Side-chain substitutions in a nanobody against an ABM domain-containing protein

The most distinctive residue of this site is an isoleucine on a target helix, ringed by phenylalanines from the starting nanobody. The target is an ABM domain-containing protein from Roridomyces roridus. All structures and binding changes here are computed predictions, not measurements.

Target sequence: MVYVVIANMYANEGADIEQQLRTKLPELARGFLETEKGTLTWIPLQDTKDPRKWTIFERYENETSFAAHATEEIQAFLIPKIDVTKLELRFYNEL

Starting nanobody: QVQLVESGGGLVQAGGSLRLSCAASGLTSYPPGGGWFRQAPGKEREFVAAIFRKGTTDYADSVKGRFTISRDNSKNTQYLQMNSLKPEDTAVYYCAAFEFDPRGGIYFRIYWGQGTQVTVSS

Co-folded model of the target and the binder:
């Protein structure tokens, strides 16, 4: 079954941080979709009311494909830019 | 049970140095990624520095060139060397461990220490 991940994040305050996320998250998405066979969907989303709220909608061929995607490079990008105490991951099977 | 214990905080004059230590036990992946965060009264907890499992490091812009994160894997301990301290560096400093477990679909799990006070006087 397609494995779905919803990653909810709260970005650190600052126009520089928002701009870095706006610029880099779509670049990362294109890279993942071009290079990772098991990554079906990777869509970064910004909340329409709170510019610090971000969600990434992710779809993988299976849970193993998600595990292969979950790399330290993603962690290294996000950890300095988000409030890590508010990071929330939810996992689903797509029907 | 995961336990992180900070030490090395205290009162120091501006321009001085402190070295914080964070000893970890009970982690299931080894060596973990680690980091330091700080929180001043009335402010959000902010990122200070991280050292990842492969040894790469990252720093907040406000501390680059003054602070150095390192670790000693034989002692399960990470360190934050803080040089050229400023009054703005006054905060409670928290160590963190980033335990990576992809088998359960988790990017990482974060464990926190109880914090150590750093006070930099003018």
């Amino acid at each position: 079954m397609v494995y779905v991940v919803i990653a909810n994040m709260y970005a650190n305050e600052g126009a520089d941080i928002e701009q870095q996320l706006r610029t880099k998250l779509p670049e990362l998405a294109r890279g993942f979709l071009e290079t990772e066979k098991g990554t079906l969907t990777w869509i970064p989303l910004q909340d329409t009311k709170d510019p610090r709220k971000w969600t990434i909608f992710e779809r993988y061929e299976n849970e193993t494909s998600f595990a292969a995607h979950a790399t330290e490079e993603i962690q290294a990008f996000l950890i300095p830019k988000i409030d890590v105490t508010k990071l929330e991951l939810r996992f689903y099977n797509e029907l | 049970q995961v336990q992180l214990v900070e030490s090395g905080g205290g009162l120091v004059q501006a321009g001085g140095s402190l070295r914080l230590s964070c000893a970890a036990s009970g982690l299931t992946s080894y060596p973990p990624g680690g980091g330091w965060f700080r929180q001043a009264p009335g402010k959000e907890r902010e990122f200070v520095a991280a050292i990842f499992r492969k040894g790469t490091t990252d720093y907040a812009d406000s501390v680059k060139g003054r602070f150095t994160i390192s670790r000693d894997n034989s002692k399960n301990t990470q360190y934050l060397q803080m040089n050229s301290l400023k009054p703005e560096d006054t905060a409670v400093y928290y160590c963190a461990a980033f335990e990576f477990d992809p088998r359960g679909g988790i990017y990482f799990r974060i464990y926190w220490g109880q914090g150590t006070q750093v006070t930099v006087s003018s």

Numbering runs sequentially along each chain, with no antibody scheme. That isoleucine is target Ile79, met by binder Phe47 in the framework, Phe52 in CDR2, and Phe98 and Phe108 in CDR3. Each step makes substitutions in the binder and is compared with the parent sequence, meaning the best design so far.

Phe98Asp with Pro102Glu and Tyr107Leu is worth a look, because it is predicted to impair binding. The original CDR3 residues touch target Ile79, Ala67 and the patch around His69, respectively. The variant cannot be placed reliably, but putting acids against nonpolar surface is a plausible cost.

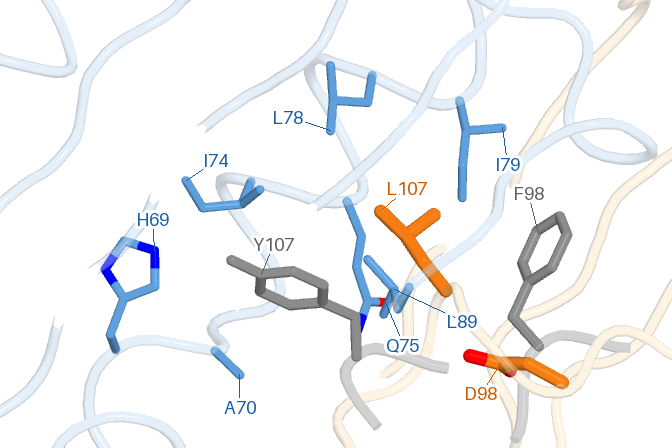
Tyr107Leu and Phe98Asp overlaid on the parent pose near target His69 and Ile79, with old side chains gray, new ones orange and target residues blue. Each close-up shows one of several predicted models, with close polar atoms joined by dashes; the text goes by what most predictions agree on, which may be fewer bonds.

The predicted interaction between the target and the Phe98Leu, Gly104Asp, Phe108Arg, Ile110Val variant suffers badly. No dependable pose emerges. Both replaced rings lie against target Ile79 in the parent, so lost hydrophobic cover may be responsible.

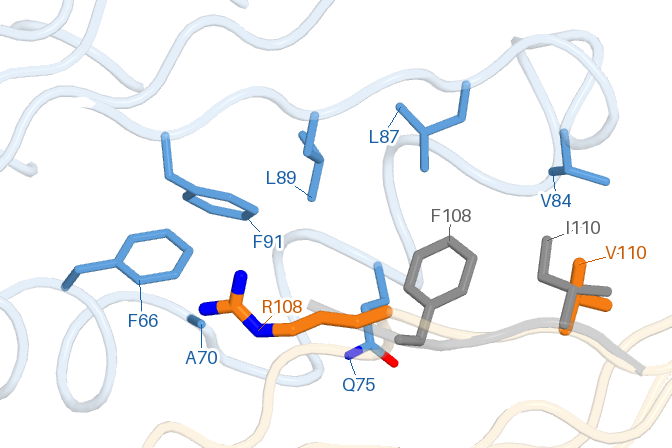
Phe108Arg and Ile110Val overlaid on the parent pose near target Gln75, Val84 and Leu87.

Following Arg53Ser, Lys54Tyr, Asp58Trp and Tyr107Met, the complex shows much weaker modelled binding. In the parent, binder residues 53 and 54 make backbone hydrogen bonds to target Glu72, and Tyr107 hydrogen-bonds to target His69. Methionine lacks that hydroxyl, though the new geometry is too uncertain to assign blame.

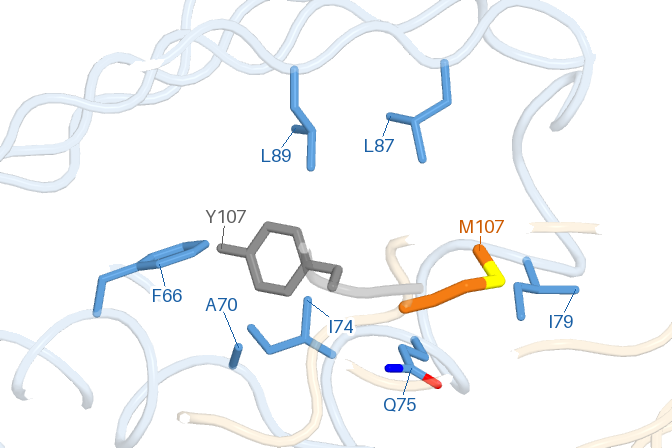
Tyr107Met overlaid on the parent pose near target Phe66, Ala70 and Leu89.

Phe52Leu with Tyr107Glu is expected to impair binding. One original ring spans the target helix from Glu72 to Ile79, and the other reaches target Phe66 and Leu89. A smaller side chain and a charged one probably cover these surfaces poorly, although the pose is unresolved.

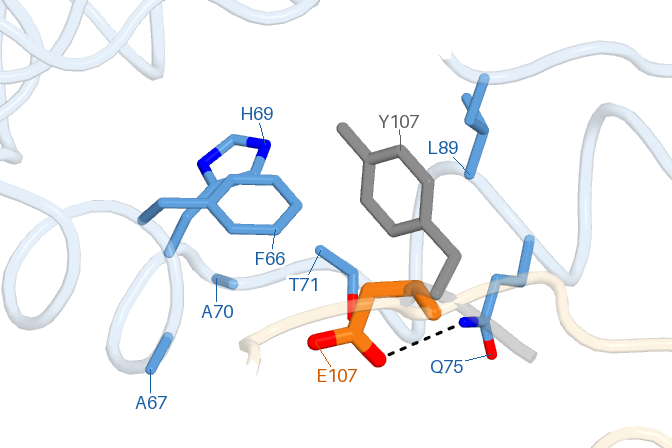
Tyr107Glu beside target Phe66, His69 and Leu89.

With Phe98Asp, Phe100Tyr and Arg103Thr, the computed interaction suffers heavily, again without a trustworthy pose. Binder Phe100 originally rests on target Ala70, and Arg103 only grazes target Glu63. Aspartate in place of a ring on target Ile79 is once more a suspect.

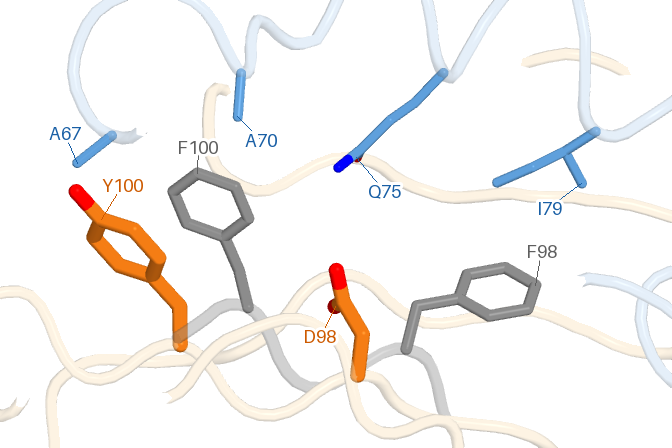
Phe100Tyr and Phe98Asp near target Ala70 and Ile79.

Following Gly34Val and Ile106Tyr, the complex shows improved predicted binding, and this becomes the parent sequence. Ile106 hardly reaches target Phe91, whereas the tyrosine, in a shifted pose, nestles against target Trp42, His69 and Ile74 and hydrogen-bonds to target Glu58. Binder Tyr107 gives up target His69. A ring with a polar tip seems to suit this mixed surface, though Val34 in CDR1, with no lasting contact, could help indirectly.

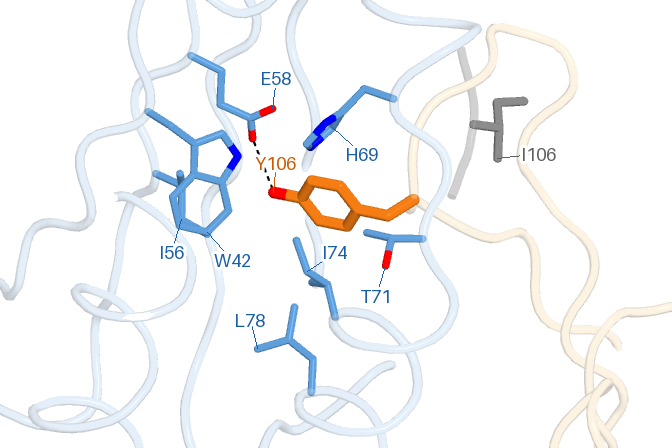
Ile106Tyr near target Trp42, Glu58 and His69, with the old binder overlaid on the new pose.

Lys54Leu with Tyr107Pro deserves a look, because it is predicted to impair binding severely. Leucine keeps the backbone bond to target Glu72, and proline still touches target Phe66 and Leu89, so the contacts do not explain the drop.

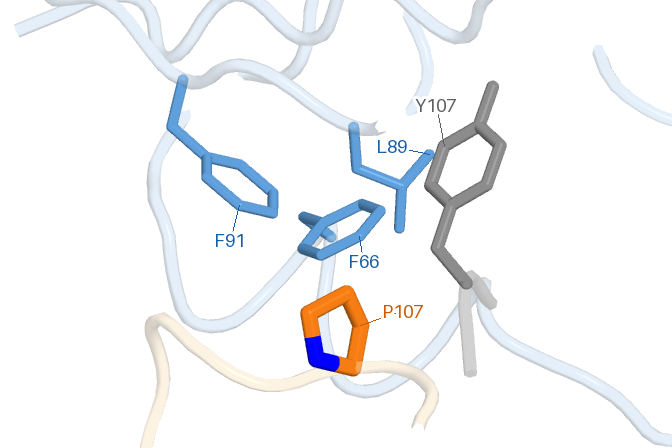
Tyr107Pro near target Phe66 and Leu89, with the old binder overlaid on the new pose.

The modelled interaction between the target and the Asp58Ala, Tyr107Pro, Ile110Val variant benefits, and all three substitutions carry forward. The pose shifts again: Ala58 settles on target Ala76, binder Thr56 gains a hydrogen bond to target Glu72, Val110 stays on target Val84, and Pro107 has no stable contact. Removing an acid may let CDR2 approach the helix. The same proline appears in the previous loss, so a grouped result says little about any one member.

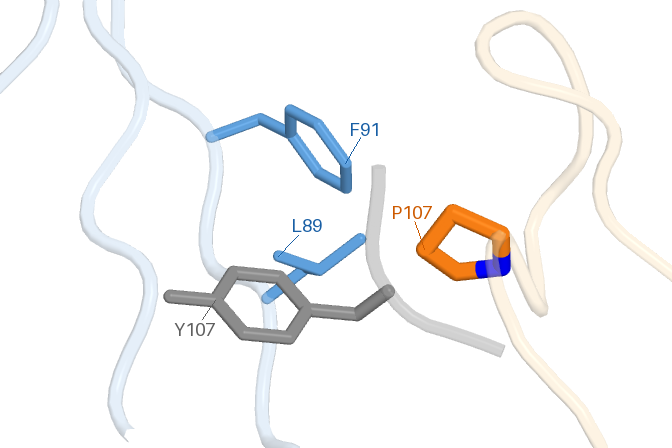
Tyr107Pro near target Leu89 and Phe91, with the old binder overlaid on the new pose.

Following Phe52Tyr and Gly55Pro in CDR2, predicted binding falls sharply. Tyrosine keeps target Glu72, Gln75 and Ala76 but loses Ile79. Its hydroxyl may displace the ring from that nonpolar contact, and proline may strain a turn that glycine tolerates.

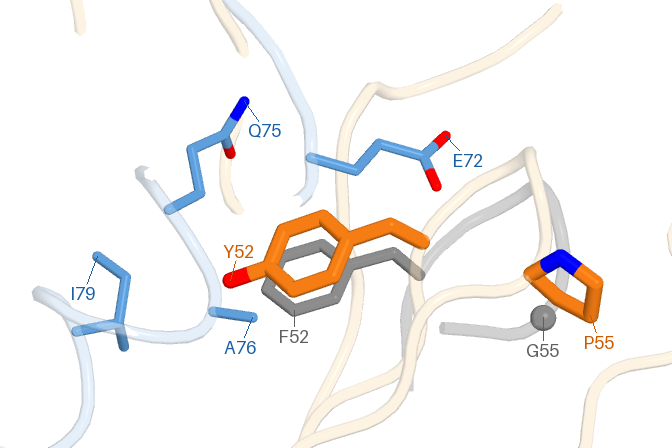
Phe52Tyr and Gly55Pro beside target Glu72, Ala76 and Ile79.

Combining Lys54Phe, Thr56Gln, Phe100Leu and Pro107Ala impairs computed binding. Gln56 touches target Ala76 but forfeits threonine's hydrogen bonds to target Glu72 and Glu73, perhaps because it is too long. Leu100 also loses the ring's packing against target Phe66, Ala70 and Leu89.

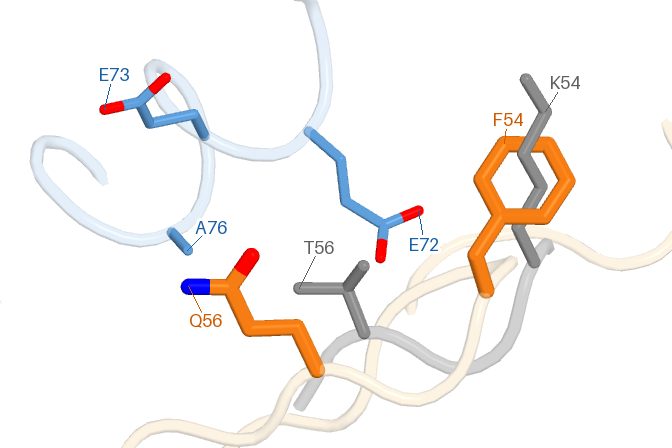
Thr56Gln and Lys54Phe beside target Glu72, Glu73 and Ala76.

With Pro32Ile, Phe100Leu, Gly105Asp and Tyr106Ile, the predicted interaction benefits, giving a new parent sequence. Ile32 and Leu100 only brush the target, Asp105 and Ile106 have no settled partner, and Tyr106 had already lost its contacts in the parent. The gain may come from neighbours: binder Pro102 moves from target Phe66 and Ala67 to Phe91, Arg103 forms a salt bridge with target Glu63, and Thr56 adds a backbone bond to target Glu72.

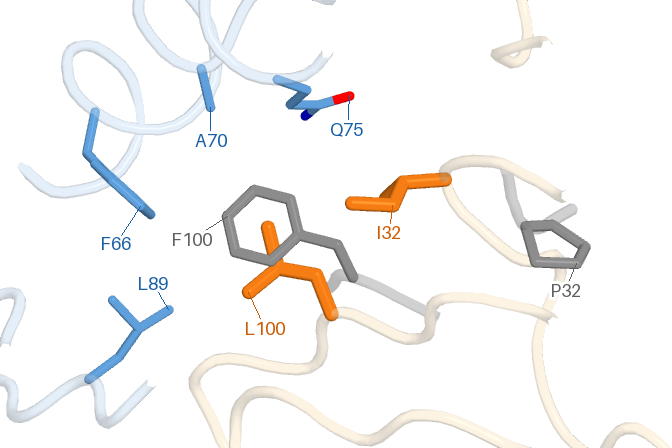
Phe100Leu and Pro32Ile near target Phe66, Gln75 and Leu89.

Following Lys54Leu and Gly104Ser, the complex shows essentially unchanged modelled binding, and the parent sequence stays. Position 104 has no regular contact either way. Leu54 keeps both the packing and the bond to target Glu72, which makes sense for a bond made through the backbone.

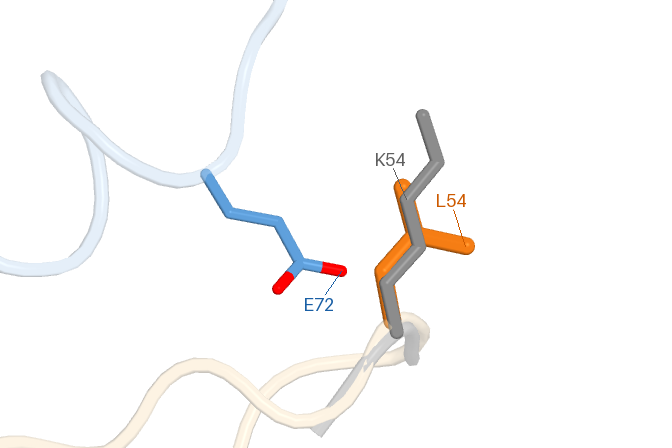
Lys54Leu beside target Glu72.

Arg53Leu with Phe108Ile is worth examining, because it is predicted to weaken binding greatly. The backbone bond from position 53 survives, but Ile108 holds only target Leu87, where phenylalanine also reaches Leu89. Binder Phe37, Phe98 and Pro102 lose target Val84, Ile79 and Phe91, respectively, suggesting that the ring helps seat the wider hydrophobic face.

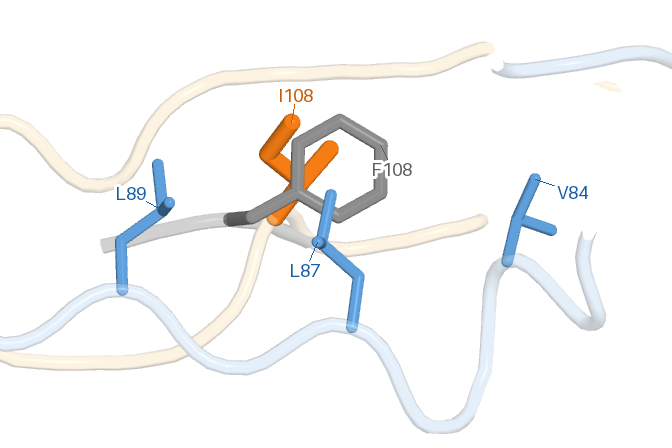
Phe108Ile near target Val84, Leu87 and Leu89.

The computed interaction between the target and the Ile32Glu, Val110Phe variant suffers. Glu32 gains a hydrogen bond to target Gln75 and Phe110 still meets target Val84, but binder Trp112 loses target Thr85. The larger side chain at 110 may crowd the tryptophan.

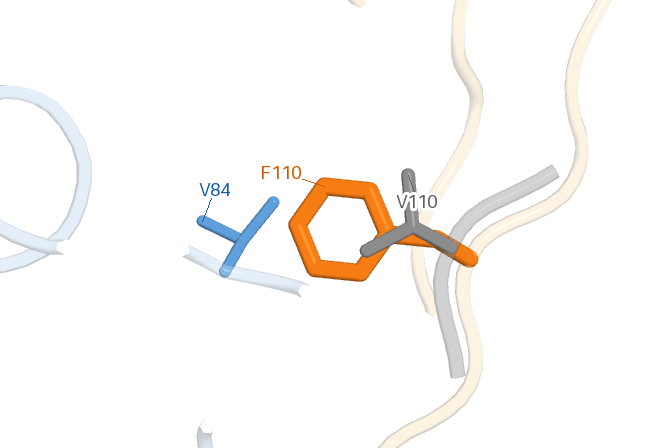
Val110Phe beside target Val84.

Following Ile32Phe, Thr57Ala and Phe98Arg, predicted binding is greatly impaired. Phe32 gains packing on target Gln75 and Ala57 gives up only a marginal contact, but Arg98 merely skims target Ile79. The salt bridge to target Glu63 and the proline contacts with target Phe91 also go. A charge at 98 probably fits this oily patch poorly.

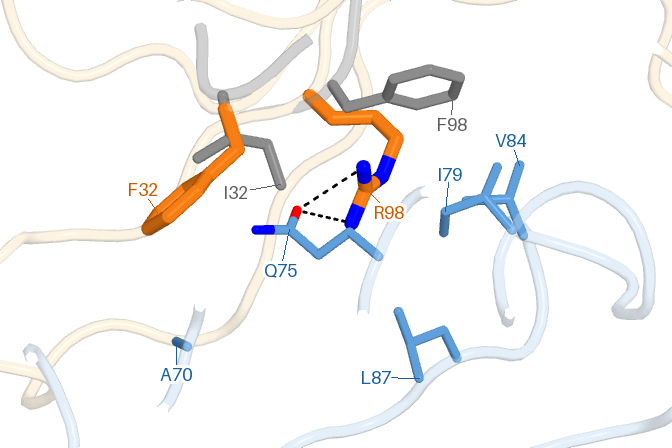
Phe98Arg and Ile32Phe near target Gln75, Ile79 and Val84.

Phe98Tyr with Phe108Val is expected to impair binding severely. Tyrosine retains target Ile79, while valine keeps target Leu89 and loses Leu87, and binder Pro107 comes off target Phe91. Like isoleucine, valine seems too short to bridge both leucines, although the added hydroxyl at 98 could contribute.

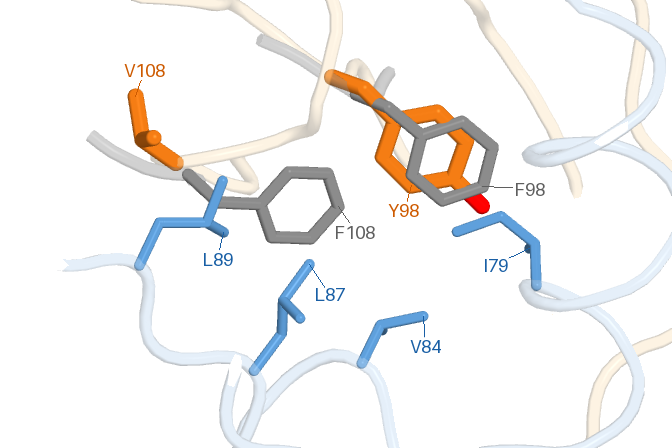
Phe108Val and Phe98Tyr near target Ile79, Leu87 and Leu89.

With Arg53His, Gly55Arg, Leu100Val and Arg103Leu, the modelled interaction suffers badly. His53 preserves the backbone bond, and positions 55 and 100 remain peripheral. The clearest change, and a likely cost, is that Leu103 cannot pair with the charge of target Glu63.

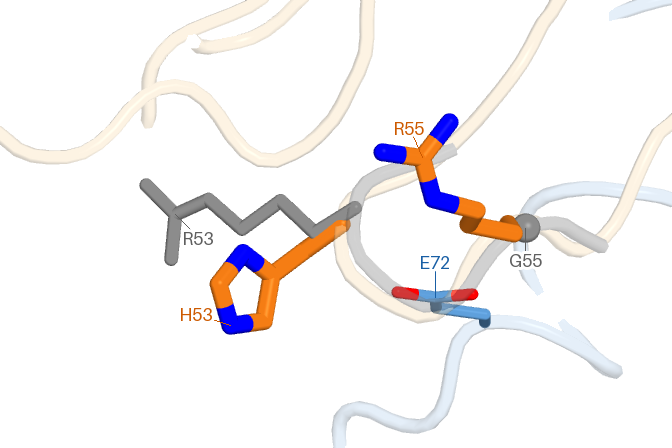
Arg53His and Gly55Arg beside target Glu72.

Following Phe52Tyr, Arg53Tyr, Leu100Val and Arg103Phe, the complex shows far weaker predicted binding. Tyr52 again loses target Ile79, and Phe103 leans on target Glu63 with no salt bridge. Both losses plausibly matter, while Tyr53 keeps its backbone bond and Val100 surrenders only a faint contact.

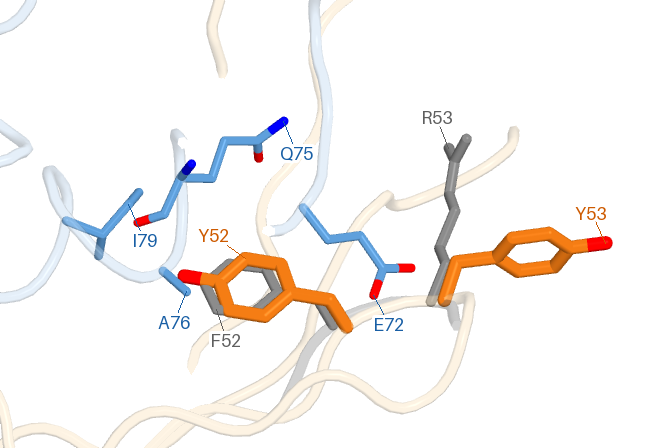
Phe52Tyr and Arg53Tyr beside target Glu72, Gln75 and Ile79.

Thr56Ser with Ala58Ile and Pro102Gln merits a look, because it is predicted to impair binding. Ile58 trades target Ala76 for Pro80, and Gln102 touches target Phe66 as well as Phe91. Serine still hydrogen-bonds to target Glu72 but loses threonine's packing and backbone bond. That loss, or a looser CDR3 without proline, may outweigh the added contact.

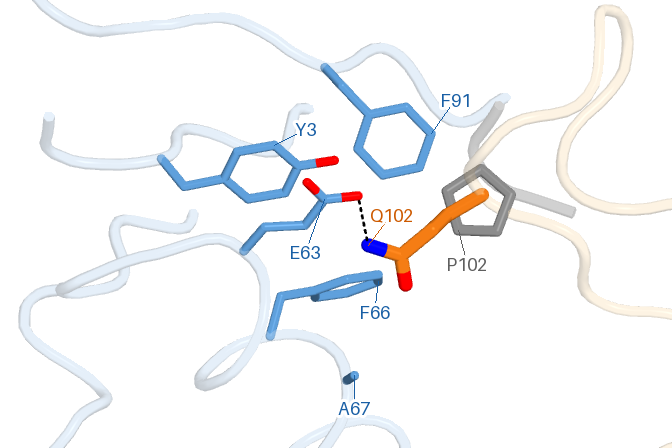
Pro102Gln near target Phe66 and Phe91.

The best design comes from the step that introduces Pro32Ile, and it is predicted to bind far better than the start, with a confidently modelled interface. It carries Pro32Ile, Gly34Val, Asp58Ala, Phe100Leu, Gly105Asp, Tyr107Pro and Ile110Val, with position 106 back to isoleucine.

Final nanobody: QVQLVESGGGLVQAGGSLRLSCAASGLTSYPIGVGWFRQAPGKEREFVAAIFRKGTTAYADSVKGRFTISRDNSKNTQYLQMNSLKPEDTAVYYCAAFELDPRGDIPFRVYWGQGTQVTVSS

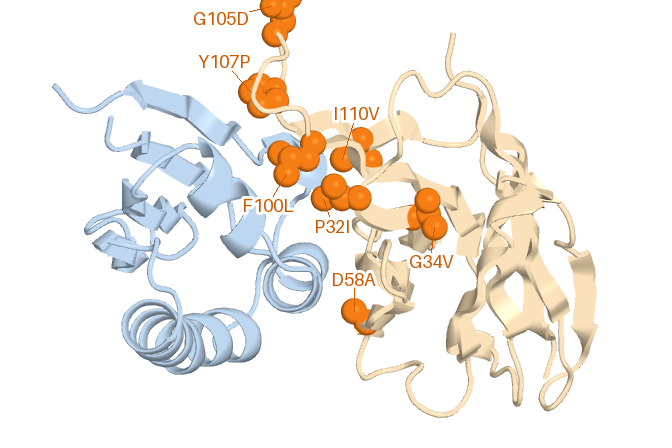
The whole final complex, with the target pale blue, the binder pale orange and side chains that differ from the start as orange spheres.

The predictions favor a hydrophobic binder face, with Phe47, Phe52 and Phe98 around target Ile79, Phe108 across target Leu87 and Leu89, and Phe37, Val110 and Trp112 on target Val84. Beside it, they favor a small Ala58 against target Ala76 and prolines at 102 and 107 against target Phe91. Polar contacts hold the edges, where binder Thr56 and the backbone at 53 and 54 engage target Glu72, and binder Arg103 pairs with target Glu63.

Because every step combines substitutions, the preference at any one position is an inference. On that footing, the predictions favor avoiding charges, smaller side chains or even tyrosine at binder positions 52, 98 and 108 wherever those were tried, along with extra bulk at 58 and 110. They also favor keeping Thr56, Arg103 and Arg53, since every variant replacing one of them fares worse, even when the backbone bond from position 53 survives.